Side-chain choices in a minibinder against a plant ubiquitin-like domain

The starting design was a 92-residue minibinder set against a ubiquitin-like domain-containing protein from the mimosoid clade.

Target sequence: MGEDEELALHSRSQSSETYRKQLALSPMDRVPEYPSIIVKVASQDGRKLSFRIKRDTELIKLLLVFCERKEVSYRYMRFLYHGRRIRGKQTPRHLNMKDGDEIDAMTEQGGGAPSSGCCS

Starting binder sequence: PPNEELEIYPILPDRFPFEPGDGPAAILMSEERDNRRTLGIFLEPDASEEEVREIAEAGREAVSQYAAGEIRVTVRRREDFVNIYIDYILKQ

Folding the sequences together gives this model.
């Protein structure tokens, strides 16, 4: 299904006009730079994926994207920030994450379904 | 000055040409492997075909001047996301 016809977009200016309208709407949206941060997710093999997300995006969305990219099930993964497990409703703002911060992705050991916030 | 508000830099691992916002683009991803690059764009599952096509082309265009050869665009629709992957080899 190749719907990606060449867009040969006649104008680069049209995109910038739309973008400009979005930037002018709210005082809070007048931040001088983008209100997003880069978060890196490091696998145990040392490879990293970099993500750009807004500070209010739930980290569970990022972790699910990571799992899809790596073709693993979220249930069998453990994600740590500063040595603590990330709960799916937390956001970069809630954790006071800074641009460039890292999340460690680890495989759960062994023979059970991983528990991601409930130790038993 | 035709594109002052975009400051369109190439898709570097740490910067994208458009902001993840309230629209269909929820999360942006980059992956680097030697001279290989992947730009990932993840949209809400309700993104229209037109939005997906427009965003995929914008991503392709953003990397085109840095790609050494073919740019491969893959779109995968899932229940939770629409995934757009743009793969290329970095020039030089």
């Amino acid at each position: 299904m190749g719907e990606d016809e060449e867009l040969a977009l006649h104008s680069r200016s049209q995109s910038s006009e739309t973008y400009r309208k979005q930037l002018a709407l709210s005082p809070m949206d007048r931040v001088p730079e983008y209100p997003s941060i880069i978060v890196k997710v490091a696998s145990q093999d040392g490879r990293k994926l970099s993500f750009r997300i807004k500070r209010d995006t739930e980290l569970i969305k990022l972790l699910l994207v990571f799992c899809e990219r790596k073709e693993v099930s979220y249930r069998y993964m453990r994600f740590l920030y500063h040595g603590r497990r990330i709960r799916g409703k937390q956001t970069p703002r809630h954790l006071n994450m800074k641009d460039g911060d890292e999340i460690d992705a680890m495989t759960e050991q062994g023979g059970g379904a991983p528990s991601s916030g409930c130790c038993s | 000055p035709p594109n002052e508000e975009l400051e369109i830099y190439p898709i570097l691992p740490d910067r994208f040409p458009f902001e993840p916002g309230d629209g269909p683009a929820a999360i942006l991803m980059s992956e680097e492997r030697d001279n290989r690059r992947t730009l990932g764009i993840f949209l809400e599952p309700d993104a229209s075909e037109e939005e997906v096509r427009e965003i995929a082309e914008a991503g392709r265009e953003a990397v085109s001047q840095y790609a050494a050869g073919e740019i491969r665009v893959t779109v995968r629709r899932r229940e939770d996301f629409v995934n757009i992957y743009i793969d290329y080899i970095l020039k030089q």

The binder's first strand paired with a target strand, Leu28 and Ser30 forming backbone hydrogen bonds to the target's Arg52 and Ser50. Side chains from the binder's sheet lay against the target helix running from Lys61 to Lys70. Every structure and effect described here came from computational prediction, and none was measured. Each variant was compared with its parent, the best design up to that point.

E19R with R53L was predicted to be neutral, and the parent was kept. The binder's loop residue Glu19 had rested on the target's Tyr34, whereas arginine found no steady partner, and helix position 53 had none in either form. The pose shifted, and new contacts from the binder's Tyr9 and Leu12 may have offset the losses.

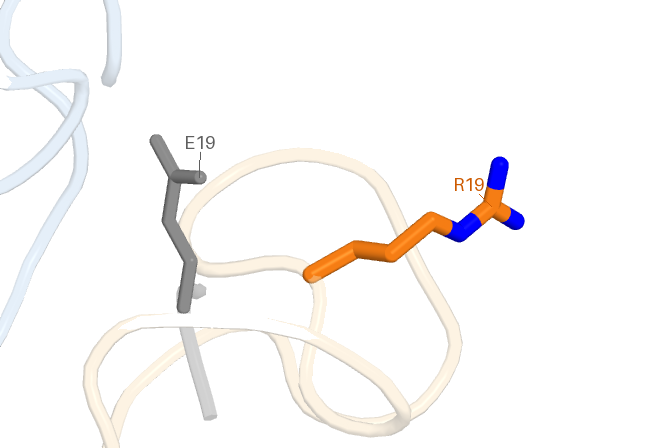
E19R, with no target residue near enough to draw; close-ups show old side chains in gray, new ones in orange and target residues in blue. Here and below, any dashes link polar atoms that lie close in one sampled model; the discussion ignores those that don't recur across predictions.

The pair E57D and F81L was predicted to be deleterious. Phe81, on the binder's fourth strand, had covered Lys61, Leu64 and Val65 of the target helix, but leucine only grazed Val65. Position 57 lay outside the interface, so losing the broad aromatic surface was the likelier cause.

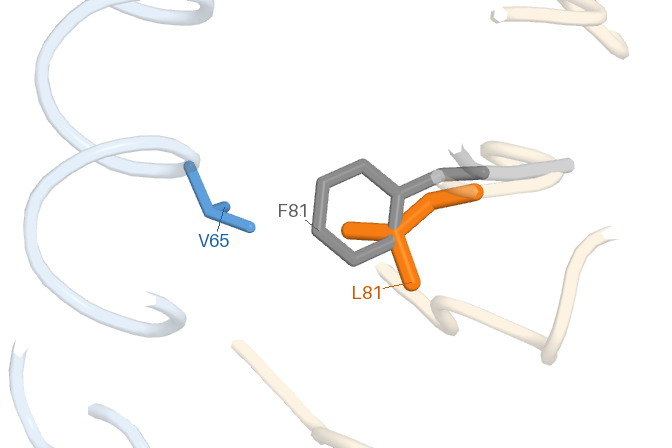
F81L beside the target's Val65.

A variant carrying S30N and R33E was also predicted to be deleterious. Asn30 kept the backbone hydrogen bond to the target's Ser50. Arg33 had lain against the target's Arg47 despite their like charges, yet glutamate formed no steady contact, and the binder took a different pose. Neither substitution could be blamed individually.

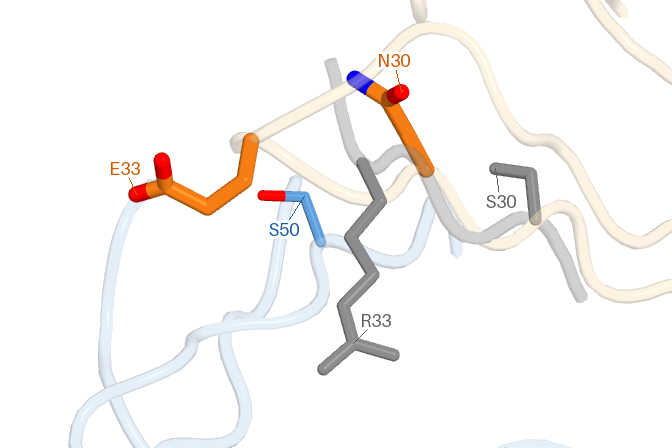
S30N and R33E, with the target's Ser50.

Combining F42T with E44F was predicted to be neutral, leaving the parent in place. Threonine on the second strand still touched the target's Val65, while loop position 44 traded a salt bridge to Lys61 for packing against it. Contacts gained elsewhere, including a salt bridge from the binder's Glu19 to Arg52, may have compensated.

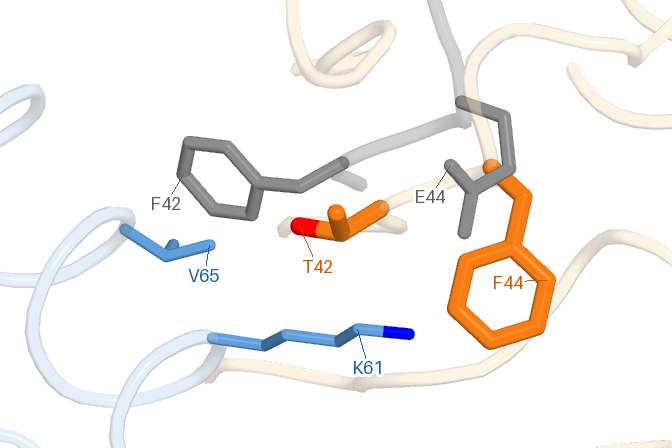
F42T and E44F near the target's Lys61 and Val65.

E31R with R53Y was predicted to be strongly deleterious. Glu31, on the first strand, had packed against the target's Leu49 and formed a salt bridge with Arg69. Arginine did neither, plausibly because of charge repulsion, and position 53 remained out of contact. The strand pairing also slipped, with the binder's Ile27 replacing Leu28 as backbone partner of Arg52.

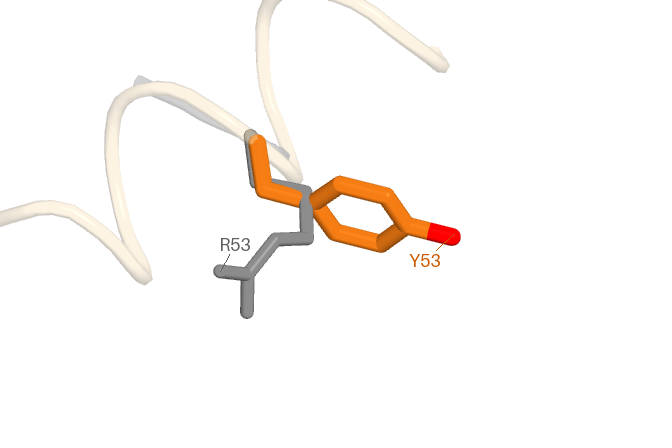
R53Y, with no target residue close enough to be shown.

The substitutions M29E and R33K were together predicted to be strongly deleterious, and the binder could no longer be placed reliably. Met29 had reached from the first strand to the target's Leu49, Phe51 and Arg69. Putting a carboxylate into that largely hydrophobic site was probably more disruptive than exchanging one positive residue for another at 33.

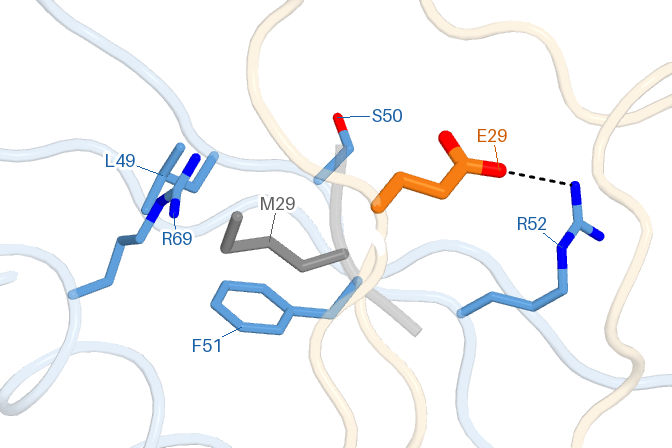
M29E with the target's Leu49, Phe51, Arg69 and neighbors.

For I27D with R53V, the predicted effect was again strongly deleterious, with no dependable pose. Ile27 had nestled against the target's Ile53, Lys61 and Leu62, where its strand and helix meet. Aspartate is short and costly to bury, which suggests an explanation, although valine could also have weakened the binder's helix at 53.

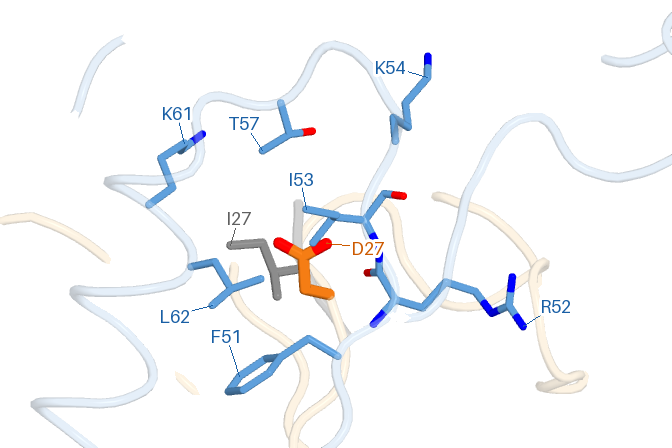
I27D laid onto the parent's pose, near the target's Ile53, Lys61 and Leu62.

E4Q with T38D was predicted to be deleterious. Loop position 4 had no steady contact before or after. Thr38, on the second strand, had hydrogen-bonded to the target's Arg69, which aspartate scarcely reached in the shifted pose. A complementary charge apparently could not replace a well-placed hydroxyl.

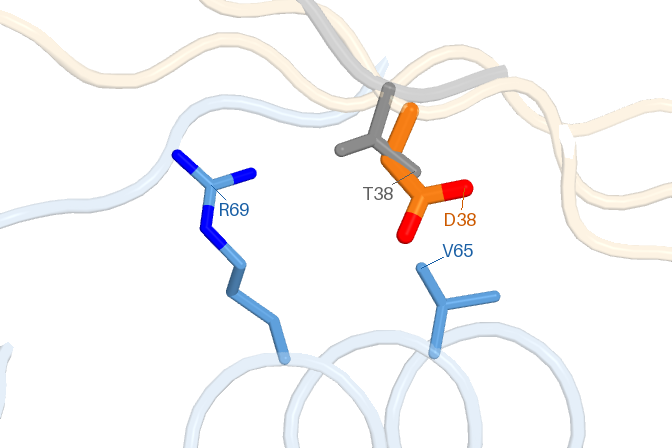
T38D with the target's Val65 and Arg69.

Introducing E31Y and E57V was predicted to be strongly deleterious. Tyrosine preserved the packing on the target's Leu49 but lost the salt bridge to Arg69, and the binder's Thr38 lost its hydrogen bond to that same arginine. With position 57 still out of contact, this pointed to the charge at 31 mattering beyond its packing.

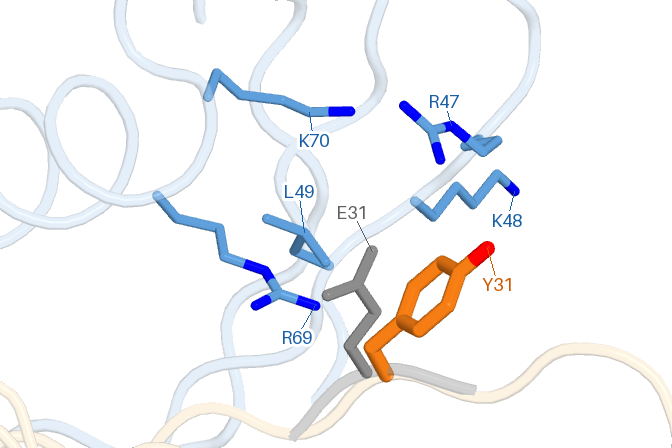
E31Y among the target's Leu49, Arg69 and Lys70.

F42I with I86V was predicted to be beneficial, and this variant became the parent. Isoleucine packed on the target's Val65 as phenylalanine had, while position 86 on the fourth strand made no steady contact in either form. Beta-branched residues suit strands and may have helped the sheet settle into its shifted pose, but the contacts did not explain the gain.

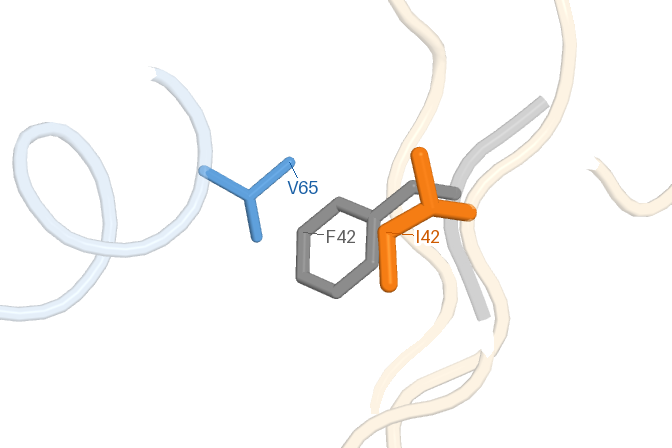
F42I against the target's Val65.

On this new parent, E7N with E31A was predicted to be deleterious. The binder's Glu7 had only brushed the target's Lys40, but Glu31 now bridged both Arg69 and Lys70 while packing on Leu49. Alanine lost the bridges and hardly reached Leu49, again suggesting a need for a long acidic side chain. A salt bridge from the binder's Asp22 to Lys54 also disappeared.

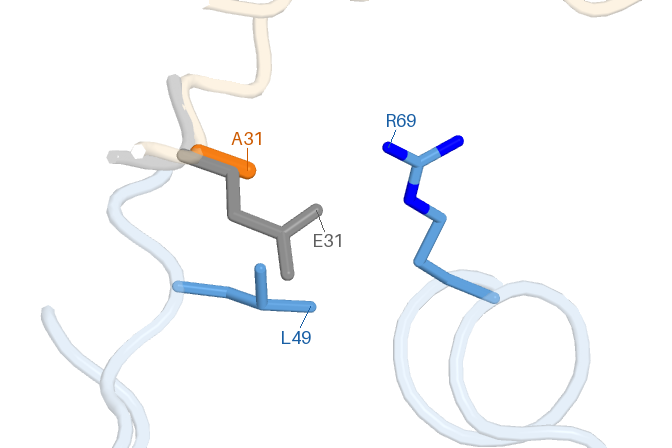
E31A near the target's Leu49 and Arg69.

The combination of N3P and I27M was predicted to be beneficial and was carried forward. Methionine touched the same target residues as isoleucine had in the parent: Phe51, Ile53, Lys61 and Leu62. Its flexible chain may have fitted better, or proline may have stiffened the binder's N-terminal loop away from the target. The gain came despite loss of the Asp22 salt bridge to Lys54.

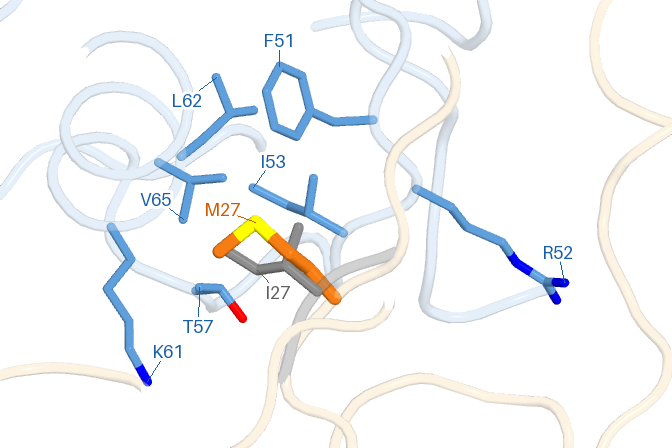
I27M among the target's Phe51, Ile53, Lys61 and Leu62.

E4K with P20L was predicted to be neutral and was not retained. In the binder's loop, leucine kept proline's packing on the target's Arg52 and also reached Lys54, while position 4 stayed out of contact. The extra packing brought no evident advantage.

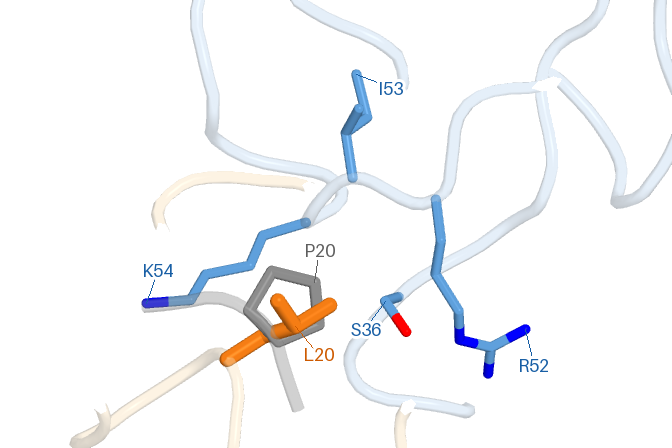
P20L beside the target's Arg52 and Lys54.

Pairing M29Q with S30G was predicted to be strongly deleterious, and no reliable pose emerged. Glutamine is close to methionine in size but polar, a likely mismatch for the target's Leu49 and Phe51. Glycine could also have loosened the strand where Ser30 had bonded to the target's Ser50, so either substitution might have been responsible.

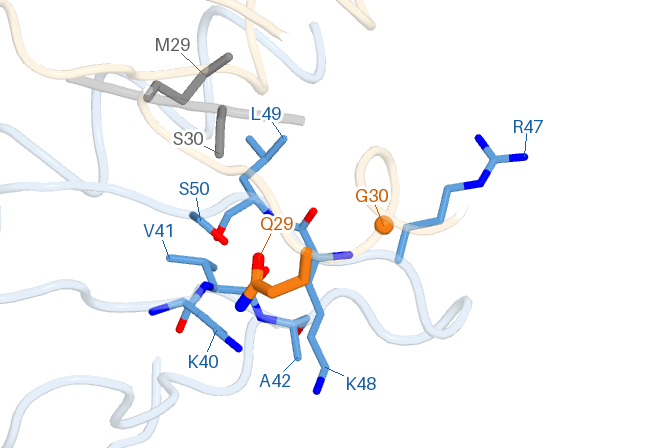
M29Q and S30G laid onto the parent's pose, with target residues including Leu49 and Ser50.

F18V with E31R was predicted to be deleterious. Loop position 18 had no steady partner either way. In a different pose, Arg31 still lay on the target's Leu49, but the salt bridges to Arg69 and Lys70 gave way to a like-charge approach to Lys70. Every variant that removed Glu31 had thus fared worse, though each carried a second substitution.

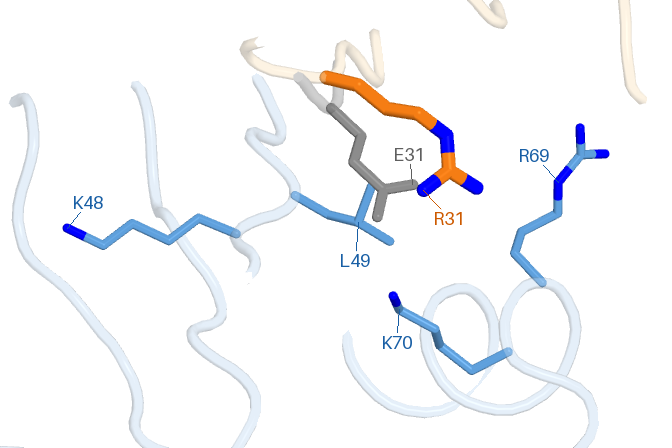
E31R near the target's Leu49, Arg69 and Lys70.

The prediction for F18L with R33E was neutral, so the parent stood. Position 18 again stayed out of contact, while Glu33 packed on the target's Arg47 and turned a like-charge pairing into a salt bridge, without net benefit. The earlier loss with R33E may therefore have reflected S30N or the different parent.

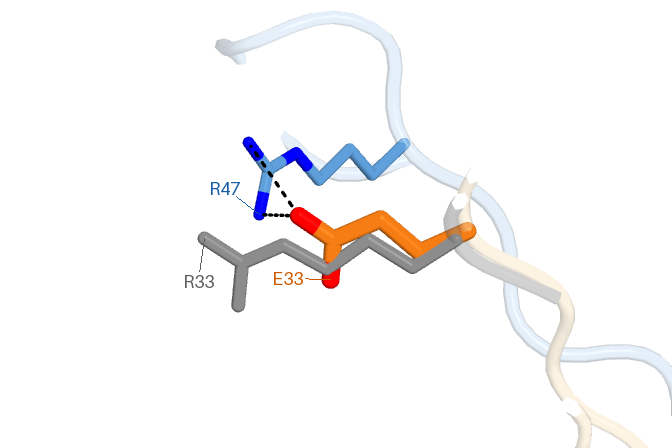
R33E beside the target's Arg47.

The best design overall carried F42I, I86V, N3P and I27M. Its interface was modelled with confidence and predicted to improve on the start.

Final binder sequence: PPPEELEIYPILPDRFPFEPGDGPAAMLMSEERDNRRTLGIILEPDASEEEVREIAEAGREAVSQYAAGEIRVTVRRREDFVNIYVDYILKQ

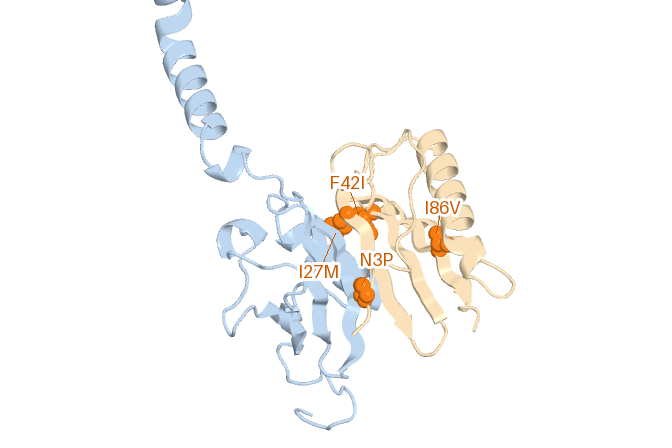
The final complex, with the target pale blue, the binder pale orange and side chains differing from the start as orange spheres.

For this target, the predictions favored a binder strand paired with Ser50 and Arg52 through positions 28 and 30, with hydrophobic side chains alongside. Methionine or isoleucine at 27 fitted against the target's Phe51, Ile53 and Leu62, and methionine at 29 covered Leu49 and Phe51. On the target helix, the favored arrangement placed a large aromatic residue at binder position 81 over Leu64 and Val65, while position 42 accepted smaller, branched side chains.

Around this core, the predictions favored glutamate at 31 facing the target's Arg69 and Lys70, and threonine at 38 hydrogen-bonding to Arg69. In the final model, the binder's Asp87 also paired with Arg69, and its Arg76 and Arg78 with Glu68, though these were never varied. Binder positions 19, 20, 33 and 44 appeared more tolerant. With the caution that all substitutions came in pairs, the changes to avoid were charged or polar residues at 27 and 29, loss of the acid at 31, aspartate at 38, a smaller side chain at 81, and possibly glycine or asparagine at 30.